The starting design is a 64-residue minibinder that lays its third helix against a PUA domain-containing protein from the TACK group.

Target sequence: MDGDLRRVRAIADYQLGRGCGPALFPEGVEFAYSKNTGRIRHVYLGGTLLASFRPTDGLFALTVAGAERLVSNMDELGFAVTVDDEVADFVAQGRSVFAKHVVDAGDEVRPGGEVVVLDSGRRVLAVGRALLTKEEMLAFVVGVAVRVRRGRVGRR

Starting binder: DPEEFLEKLLRKVGNEASEEDIEYFKKMFKKWLKRLGRKPTKEDFEDFEDKVDFYLYLKKKREN

A model of the two together, with the target as the first chain:
Amino acid sequence: MDGDLRRVRAIADYQLGRGCGPALFPEGVEFAYSKNTGRIRHVYLGGTLLASFRPTDGLFALTVAGAERLVSNMDELGFAVTVDDEVADFVAQGRSVFAKHVVDAGDEVRPGGEVVVLDSGRRVLAVGRALLTKEEMLAFVVGVAVRVRRGRVGRR
Amino acid sequence: DPEEFLEKLLRKVGNEASEEDIEYFKKMFKKWLKRLGRKPTKEDFEDFEDKVDFYLYLKKKREN
């Protein structure tokens, strides 16, 4: 196994949970590297961007395509947030998820952590960062639960 | 500038929003600023805009 593939899989397992590395990054992924550091910047599969390293913390930011791979290859994701279908189109356009619209959340959801936002049919609506814990989201804390970075059909 | 942000937001939604909605948004904004308790960032303003846009989105969806 390629050393870079082993490395990105290990980071994904650490960040997103055991099994996420192989689920997200199959054999055959291609890498783009930072000109400044020579380190991995982007991971592609067949020309499709799956994830990028964030320069601030060295962890992955998922694309919608990367999130779709995770959902397809794993029975459950500890960092998933499921929203009421009434707000699905709003969220898919890259808009915020408010806590009052969260119907379920994985146990691994952490403030500042990566989140995949799903509808009731486990379809990916968006990717972004959690602002609340699972407990806070489900307790109807007033406010934004997930700041969406990219929706399935657009961004802010 | 909070006042400038609010003016722009209310202008953006003026064709969709009733006079009652506009007054509700003004009240909501003042309350939101107090709860925030600090100078709003760009992201804070975007969060508030999403609240207003979502209110109008649901209102429209329920009328159809």

Acidic side chains along that helix meet the target's R95, R147 and R156, while the binder's F54 and Y57 rest against target F90. All structures and outcomes here are computed predictions about the interface, not measurements. Each design makes substitutions in the parent sequence, the best binder so far.

Is D47A/D50Y predicted to bind more tightly or more loosely than the parent sequence? Binder D47 touches target V144 and pairs with R147. Binder D50 lies against target F90, forms salt bridges with R95 and R156, and hydrogen-bonds to the side chain and backbone of S96.

Prediction: More loosely. The binder has no reliable placement, probably because the substitutions remove charges that complement the target's arginines, though their effects cannot be separated.

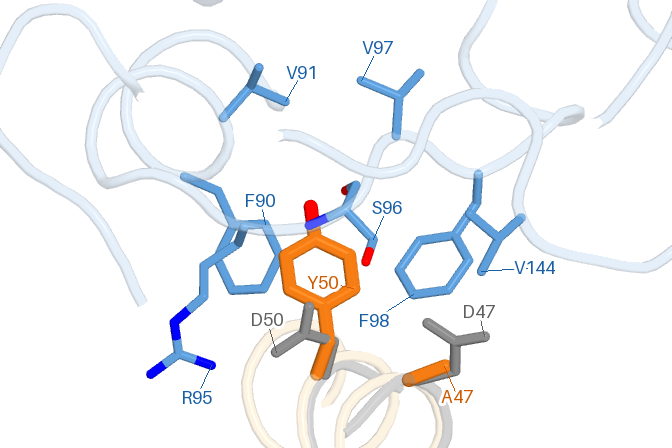
D47A/D50Y overlaid on the parent's pose, with old side chains gray, new ones orange and target residues, including R95, S96 and V144, blue. Only one of the repeated predictions is pictured each time, with dashes for its possible hydrogen bonds; some don't hold up in repeat predictions, and the text doesn't count them.

Is D50Q expected to bind less well than the parent sequence? It replaces the aspartate facing target R95, S96 and R156 with a longer, neutral amide.

Prediction: Yes, less well. No dependable pose emerges. Glutamine can still hydrogen-bond, so the site seems to need aspartate's charge, its short reach or both.

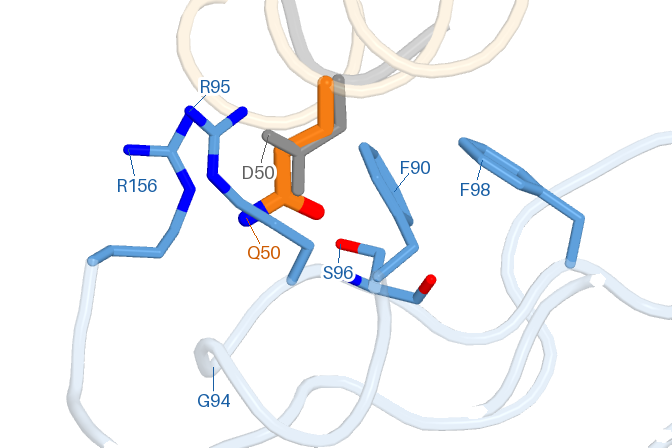
D50Q superimposed on the parent's pose near target R95, S96 and R156.

Does R35V/D47E leave predicted binding intact? R35, on the binder's second helix, touches target V142, while D47 meets target V144 and R147.

Prediction: Yes, essentially unchanged, and the parent sequence stays. V35 makes no lasting contact and binder D53 slips off target F90, but E47 keeps the aspartate's partners, presumably because it keeps the charge.

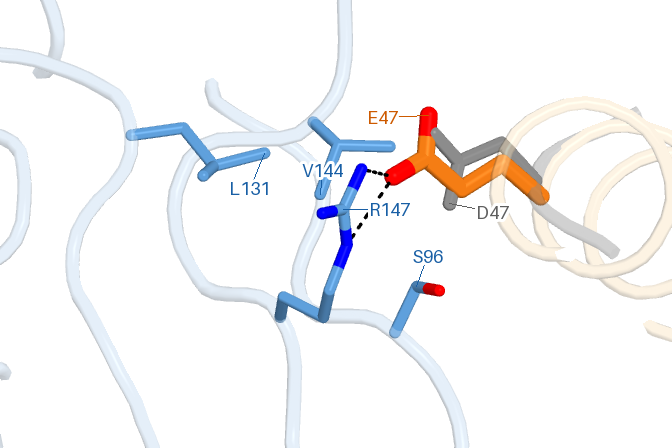
D47E beside target L131, V144 and R147.

Is modelled binding preserved with K51L? This lysine, midway along the third helix, lies against target F98.

Prediction: No, it is reduced. The bound arrangement becomes uncertain. Branched leucine may fit against the ring less well than lysine's slender, flexible chain, or the lost charge may matter.

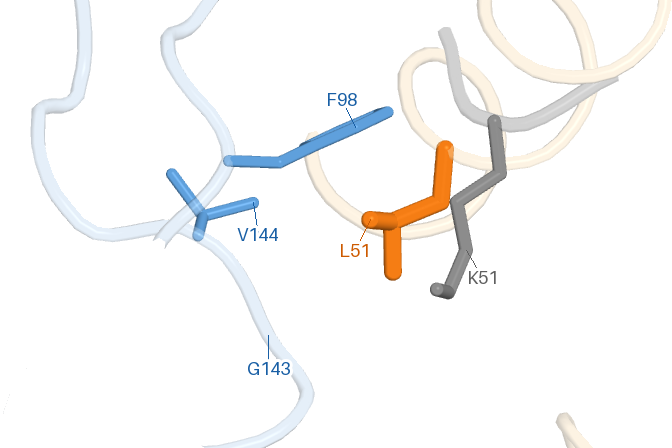
K51L with target F98, G143 and V144.

Does E43D/D50Y tighten or loosen predicted binding? E43, early in the third helix, touches target R147, and D50 holds the polar network around target S96.

Prediction: It loosens it. The binder cannot be placed with confidence. A bulky, neutral tyrosine plausibly disrupts that network, although shortening E43 may contribute.

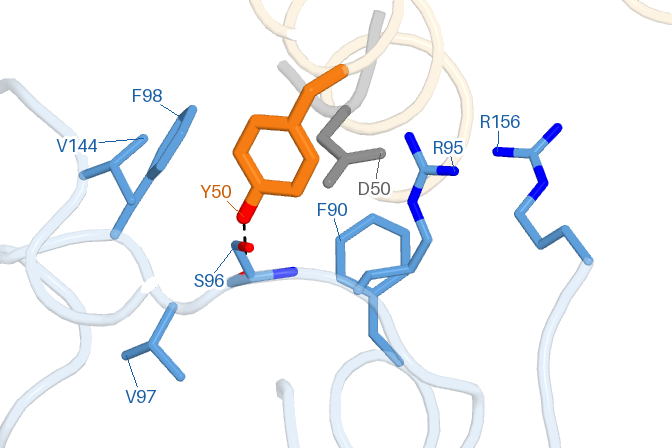
D50Y among target R95, S96, F98 and R156.

Is D53R/L58M computed to bind less well than the parent sequence? Binder D53 touches target F90 and forms a salt bridge with R95, while L58, farther along the helix, touches target E86.

Prediction: No, it binds far better and becomes the parent sequence. R53 lies against target R95 despite their like charges, M58 stays against E86, and binder Y57 gains a hydrogen bond to the E86 backbone. Binder R35 leaves target V142, and binder E49 and R62 lose their salt bridges to target R156 and E86. Arginines can stack their flat ends, which together with the new hydrogen bond may explain the gain, but neither substitution can be credited alone.

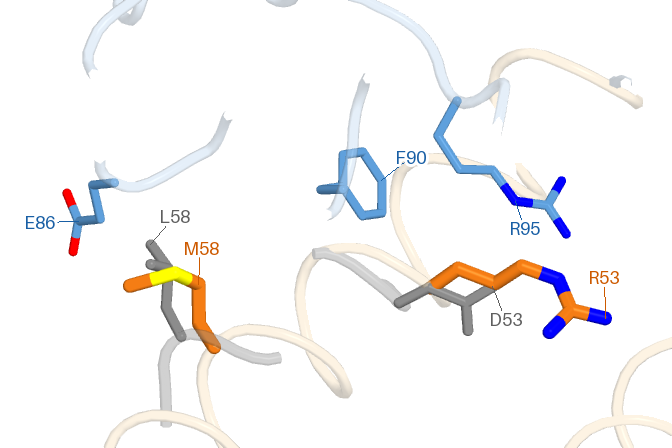
D53R/L58M with target E86, F90 and R95.

Does R53Q/F54N leave modelled binding intact? R53 rests on target R95, and F54 sits among target V87, F90, F98 and H101.

Prediction: No, it impairs binding severely. No convincing pose is found. Small, polar asparagine probably suits this largely nonpolar pocket poorly, and losing R53 may add to the cost.

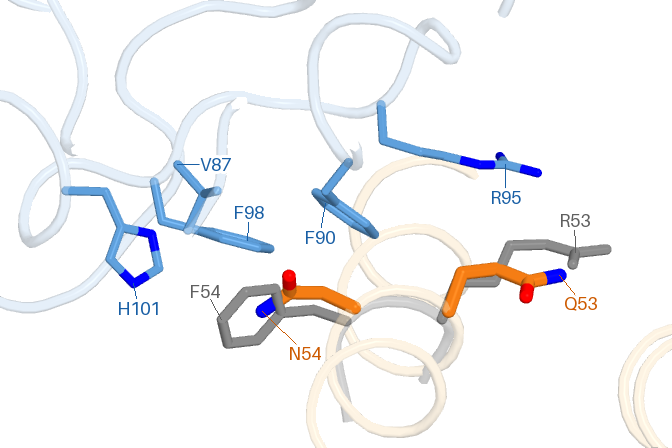
R53Q/F54N overlaid on the parent's pose near target F90, R95, F98 and H101.

Is predicted binding preserved with D47Q/Y57K? D47 contacts target V144 and R147, while Y57 leans on target F90 and hydrogen-bonds to the E86 backbone.

Prediction: No, it is greatly reduced. The binder's position is unresolved, perhaps because it gives up a salt bridge at one end of the interface and an aromatic contact at the other.

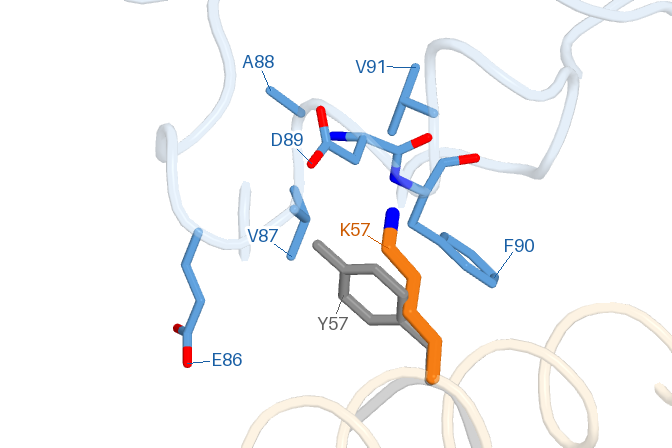
Y57K set onto the parent's pose beside target E86, V87 and F90.

Is D50V expected to bind more tightly or more loosely? It puts a compact, nonpolar side chain where aspartate engages target R95, S96 and R156.

Prediction: Far more loosely. There is no trustworthy pose. Valine's side chain forms neither salt bridges nor hydrogen bonds, which suggests that small size alone is not enough here.

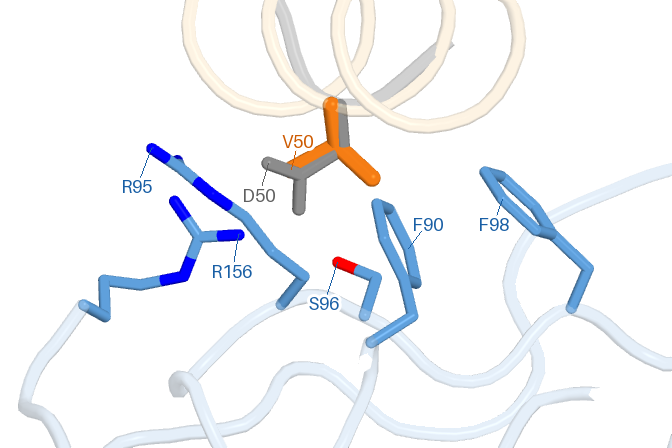
D50V overlaid on the parent's pose among target R95, S96 and R156.

Does R11K weaken predicted binding? R11 sits on the binder's first helix and has no consistent contact with the target.

Prediction: No, it binds about as well, and the parent sequence is retained. Lysine also stays clear of the target, as one might expect of a conservative change outside the interface.

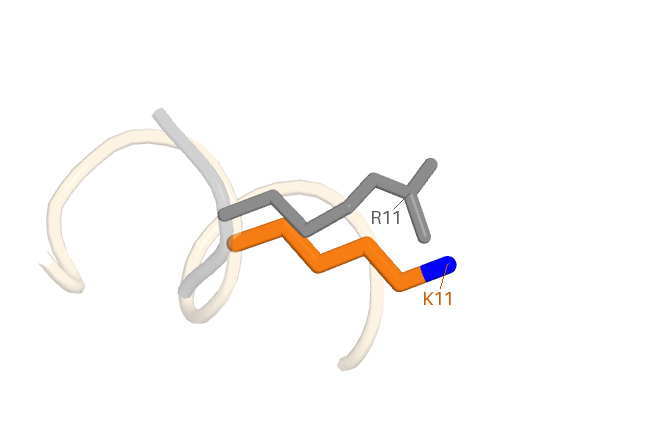
R11K, with no target residue near enough to show.

Does R53T/Y57H leave computed binding intact? R53 adjoins target R95, and Y57 links target F90 with the E86 backbone.

Prediction: No, it weakens binding sharply. The binder finds no well-defined position. Histidine may be too short to reproduce tyrosine's hydrogen bond, and threonine too short to lie along target R95, but their shares are unknown.

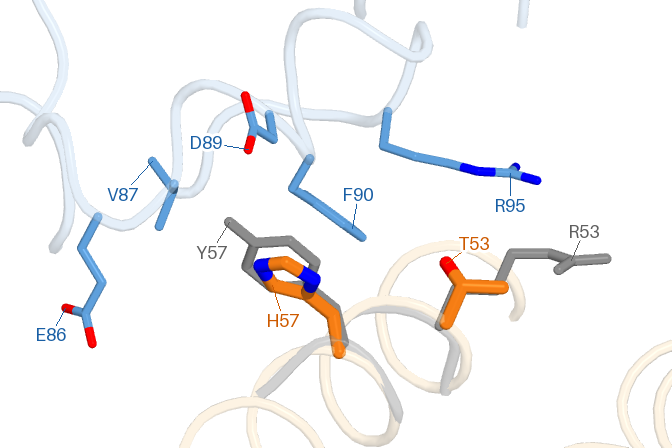
R53T/Y57H superimposed on the parent's pose near target E86, F90 and R95.

Is binding expected to be preserved with F54I/Y57F? F54 occupies the pocket lined by target F90, F98 and H101, and Y57 reaches target E86 and F90.

Prediction: No, it is much reduced. The pose is uncertain even though both new residues are hydrophobic. The missing tyrosine hydroxyl, isoleucine's branching near the backbone, or both could be responsible.

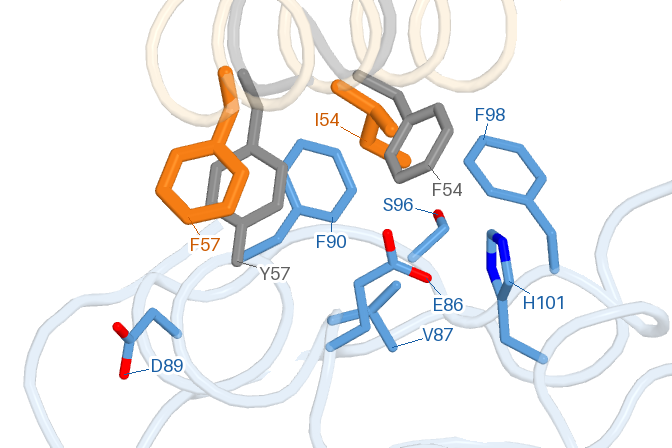
F54I/Y57F set onto the parent's pose with target E86, F90, F98 and H101.

Is E43Q predicted to bind more tightly or more loosely? In the parent sequence, E43 both touches target R147 and forms a salt bridge with it.

Prediction: More loosely. Q43 still touches R147, but the salt bridge is gone and binder D47 loses contact with target V144. Since glutamine is about the size of glutamate, charge is the likely cause.

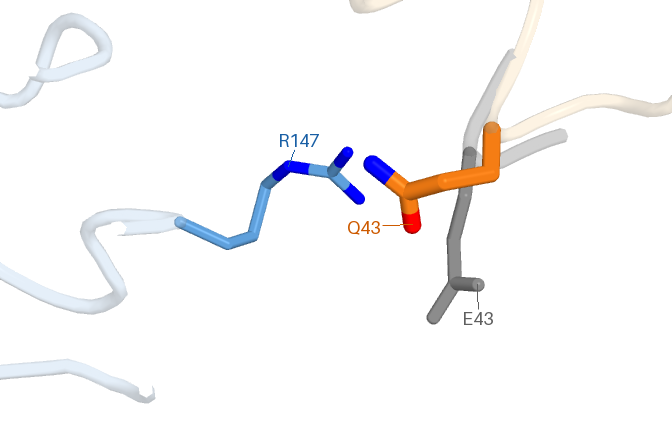
E43Q next to target R147.

Is F54L modelled to bind less well than the parent sequence? It swaps the ring contacting target V87, F90, F98 and H101 for a smaller aliphatic side chain.

Prediction: No, it binds far better and is carried forward as the parent sequence. L54 gives up V87 but keeps the rest of the pocket. Binder D44 gains a salt bridge with target R147, and binder R53 reaches target F90. Binder D50 shifts its packing from target S96 to F98, while binder K61 loses a hydrogen bond to the target's E86 backbone. The smaller leucine may let the whole helix settle more favorably.

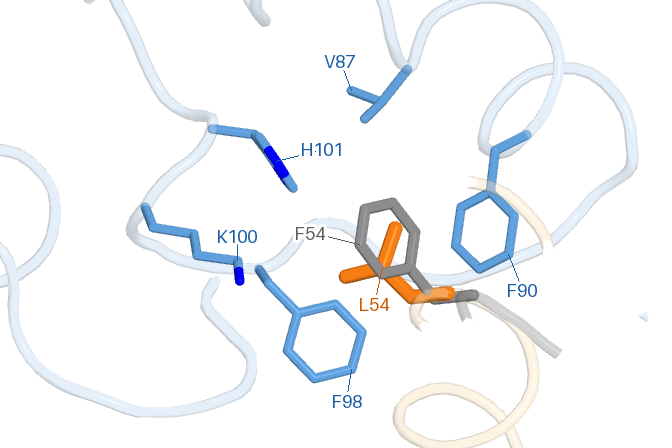
F54L among target V87, F90, F98 and H101.

Does D47E/L54F leave predicted binding intact? It lengthens the acid contacting target V144 and R147, and restores phenylalanine where leucine meets target F90, F98 and H101.

Prediction: No, it impairs binding. F54 regains target V87, but the contacts just gained by binder D44, D50 and R53 disappear. E47 keeps target V144 and loses its salt bridge to R147, which binder E46 picks up. The pattern suggests that the ring undoes leucine's fit, although D47E may share the cost.

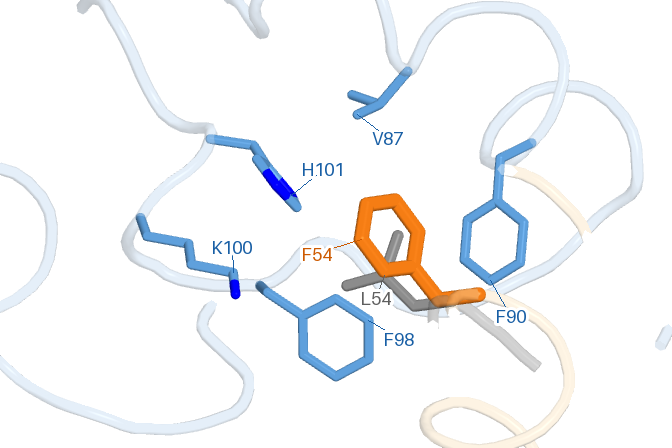
L54F with target V87, F90, F98 and H101.

Is computed binding preserved with Y57F? It removes only the hydroxyl from a tyrosine that touches target V87 and F90 and hydrogen-bonds to the E86 backbone.

Prediction: No, it falls steeply. No reliable pose remains despite the retained ring, pointing to the hydroxyl's hydrogen bond as an important anchor.

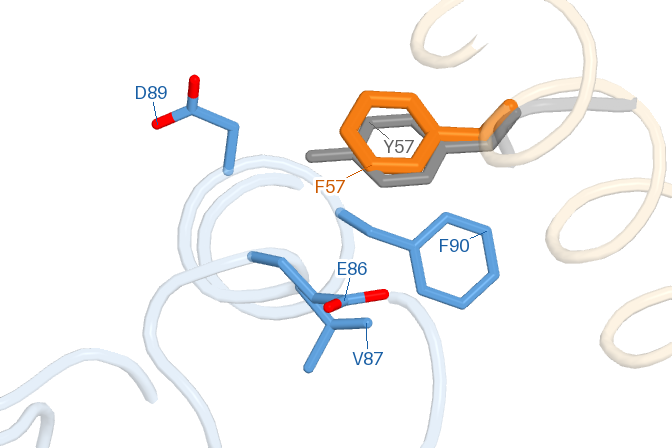
Y57F overlaid on the parent's pose beside target E86, V87 and F90.

The best design overall is D53R/F54L/L58M, which has a confidently modelled interface and is predicted to bind far better than the start.

Final binder: DPEEFLEKLLRKVGNEASEEDIEYFKKMFKKWLKRLGRKPTKEDFEDFEDKVRLYLYMKKKREN

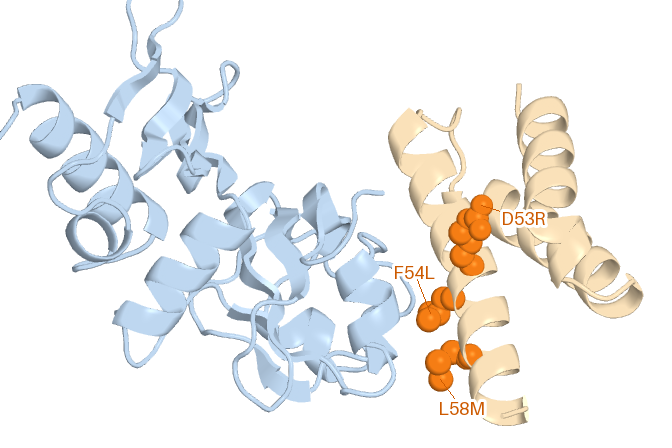
The final complex, with the target pale blue, the binder pale orange and the D53R/F54L/L58M side chains as orange spheres.

For this target, the predictions favor a helix with an acidic stretch followed by a closely fitted nonpolar patch. Binder position 50 calls for aspartate to engage target R95, S96 and R156. Acids at 43, 44 and 47 surround target R147, with the clearest evidence for charge at 43. Lysine is preferred to leucine at 51, against target F98.

Farther along, the predictions favor leucine over phenylalanine at binder position 54, facing target F90, F98 and H101, and tyrosine at 57 for its hydrogen bond to the target's E86 backbone. Arginine at 53 and methionine at 58 are favored as a pair, despite the nearby positive charge of target R95. Binder positions 11 and 35 appear tolerant of the substitutions tried. The changes to avoid are neutralizing E43 or D50, removing the Y57 hydroxyl and, less certainly, placing a polar side chain at 54.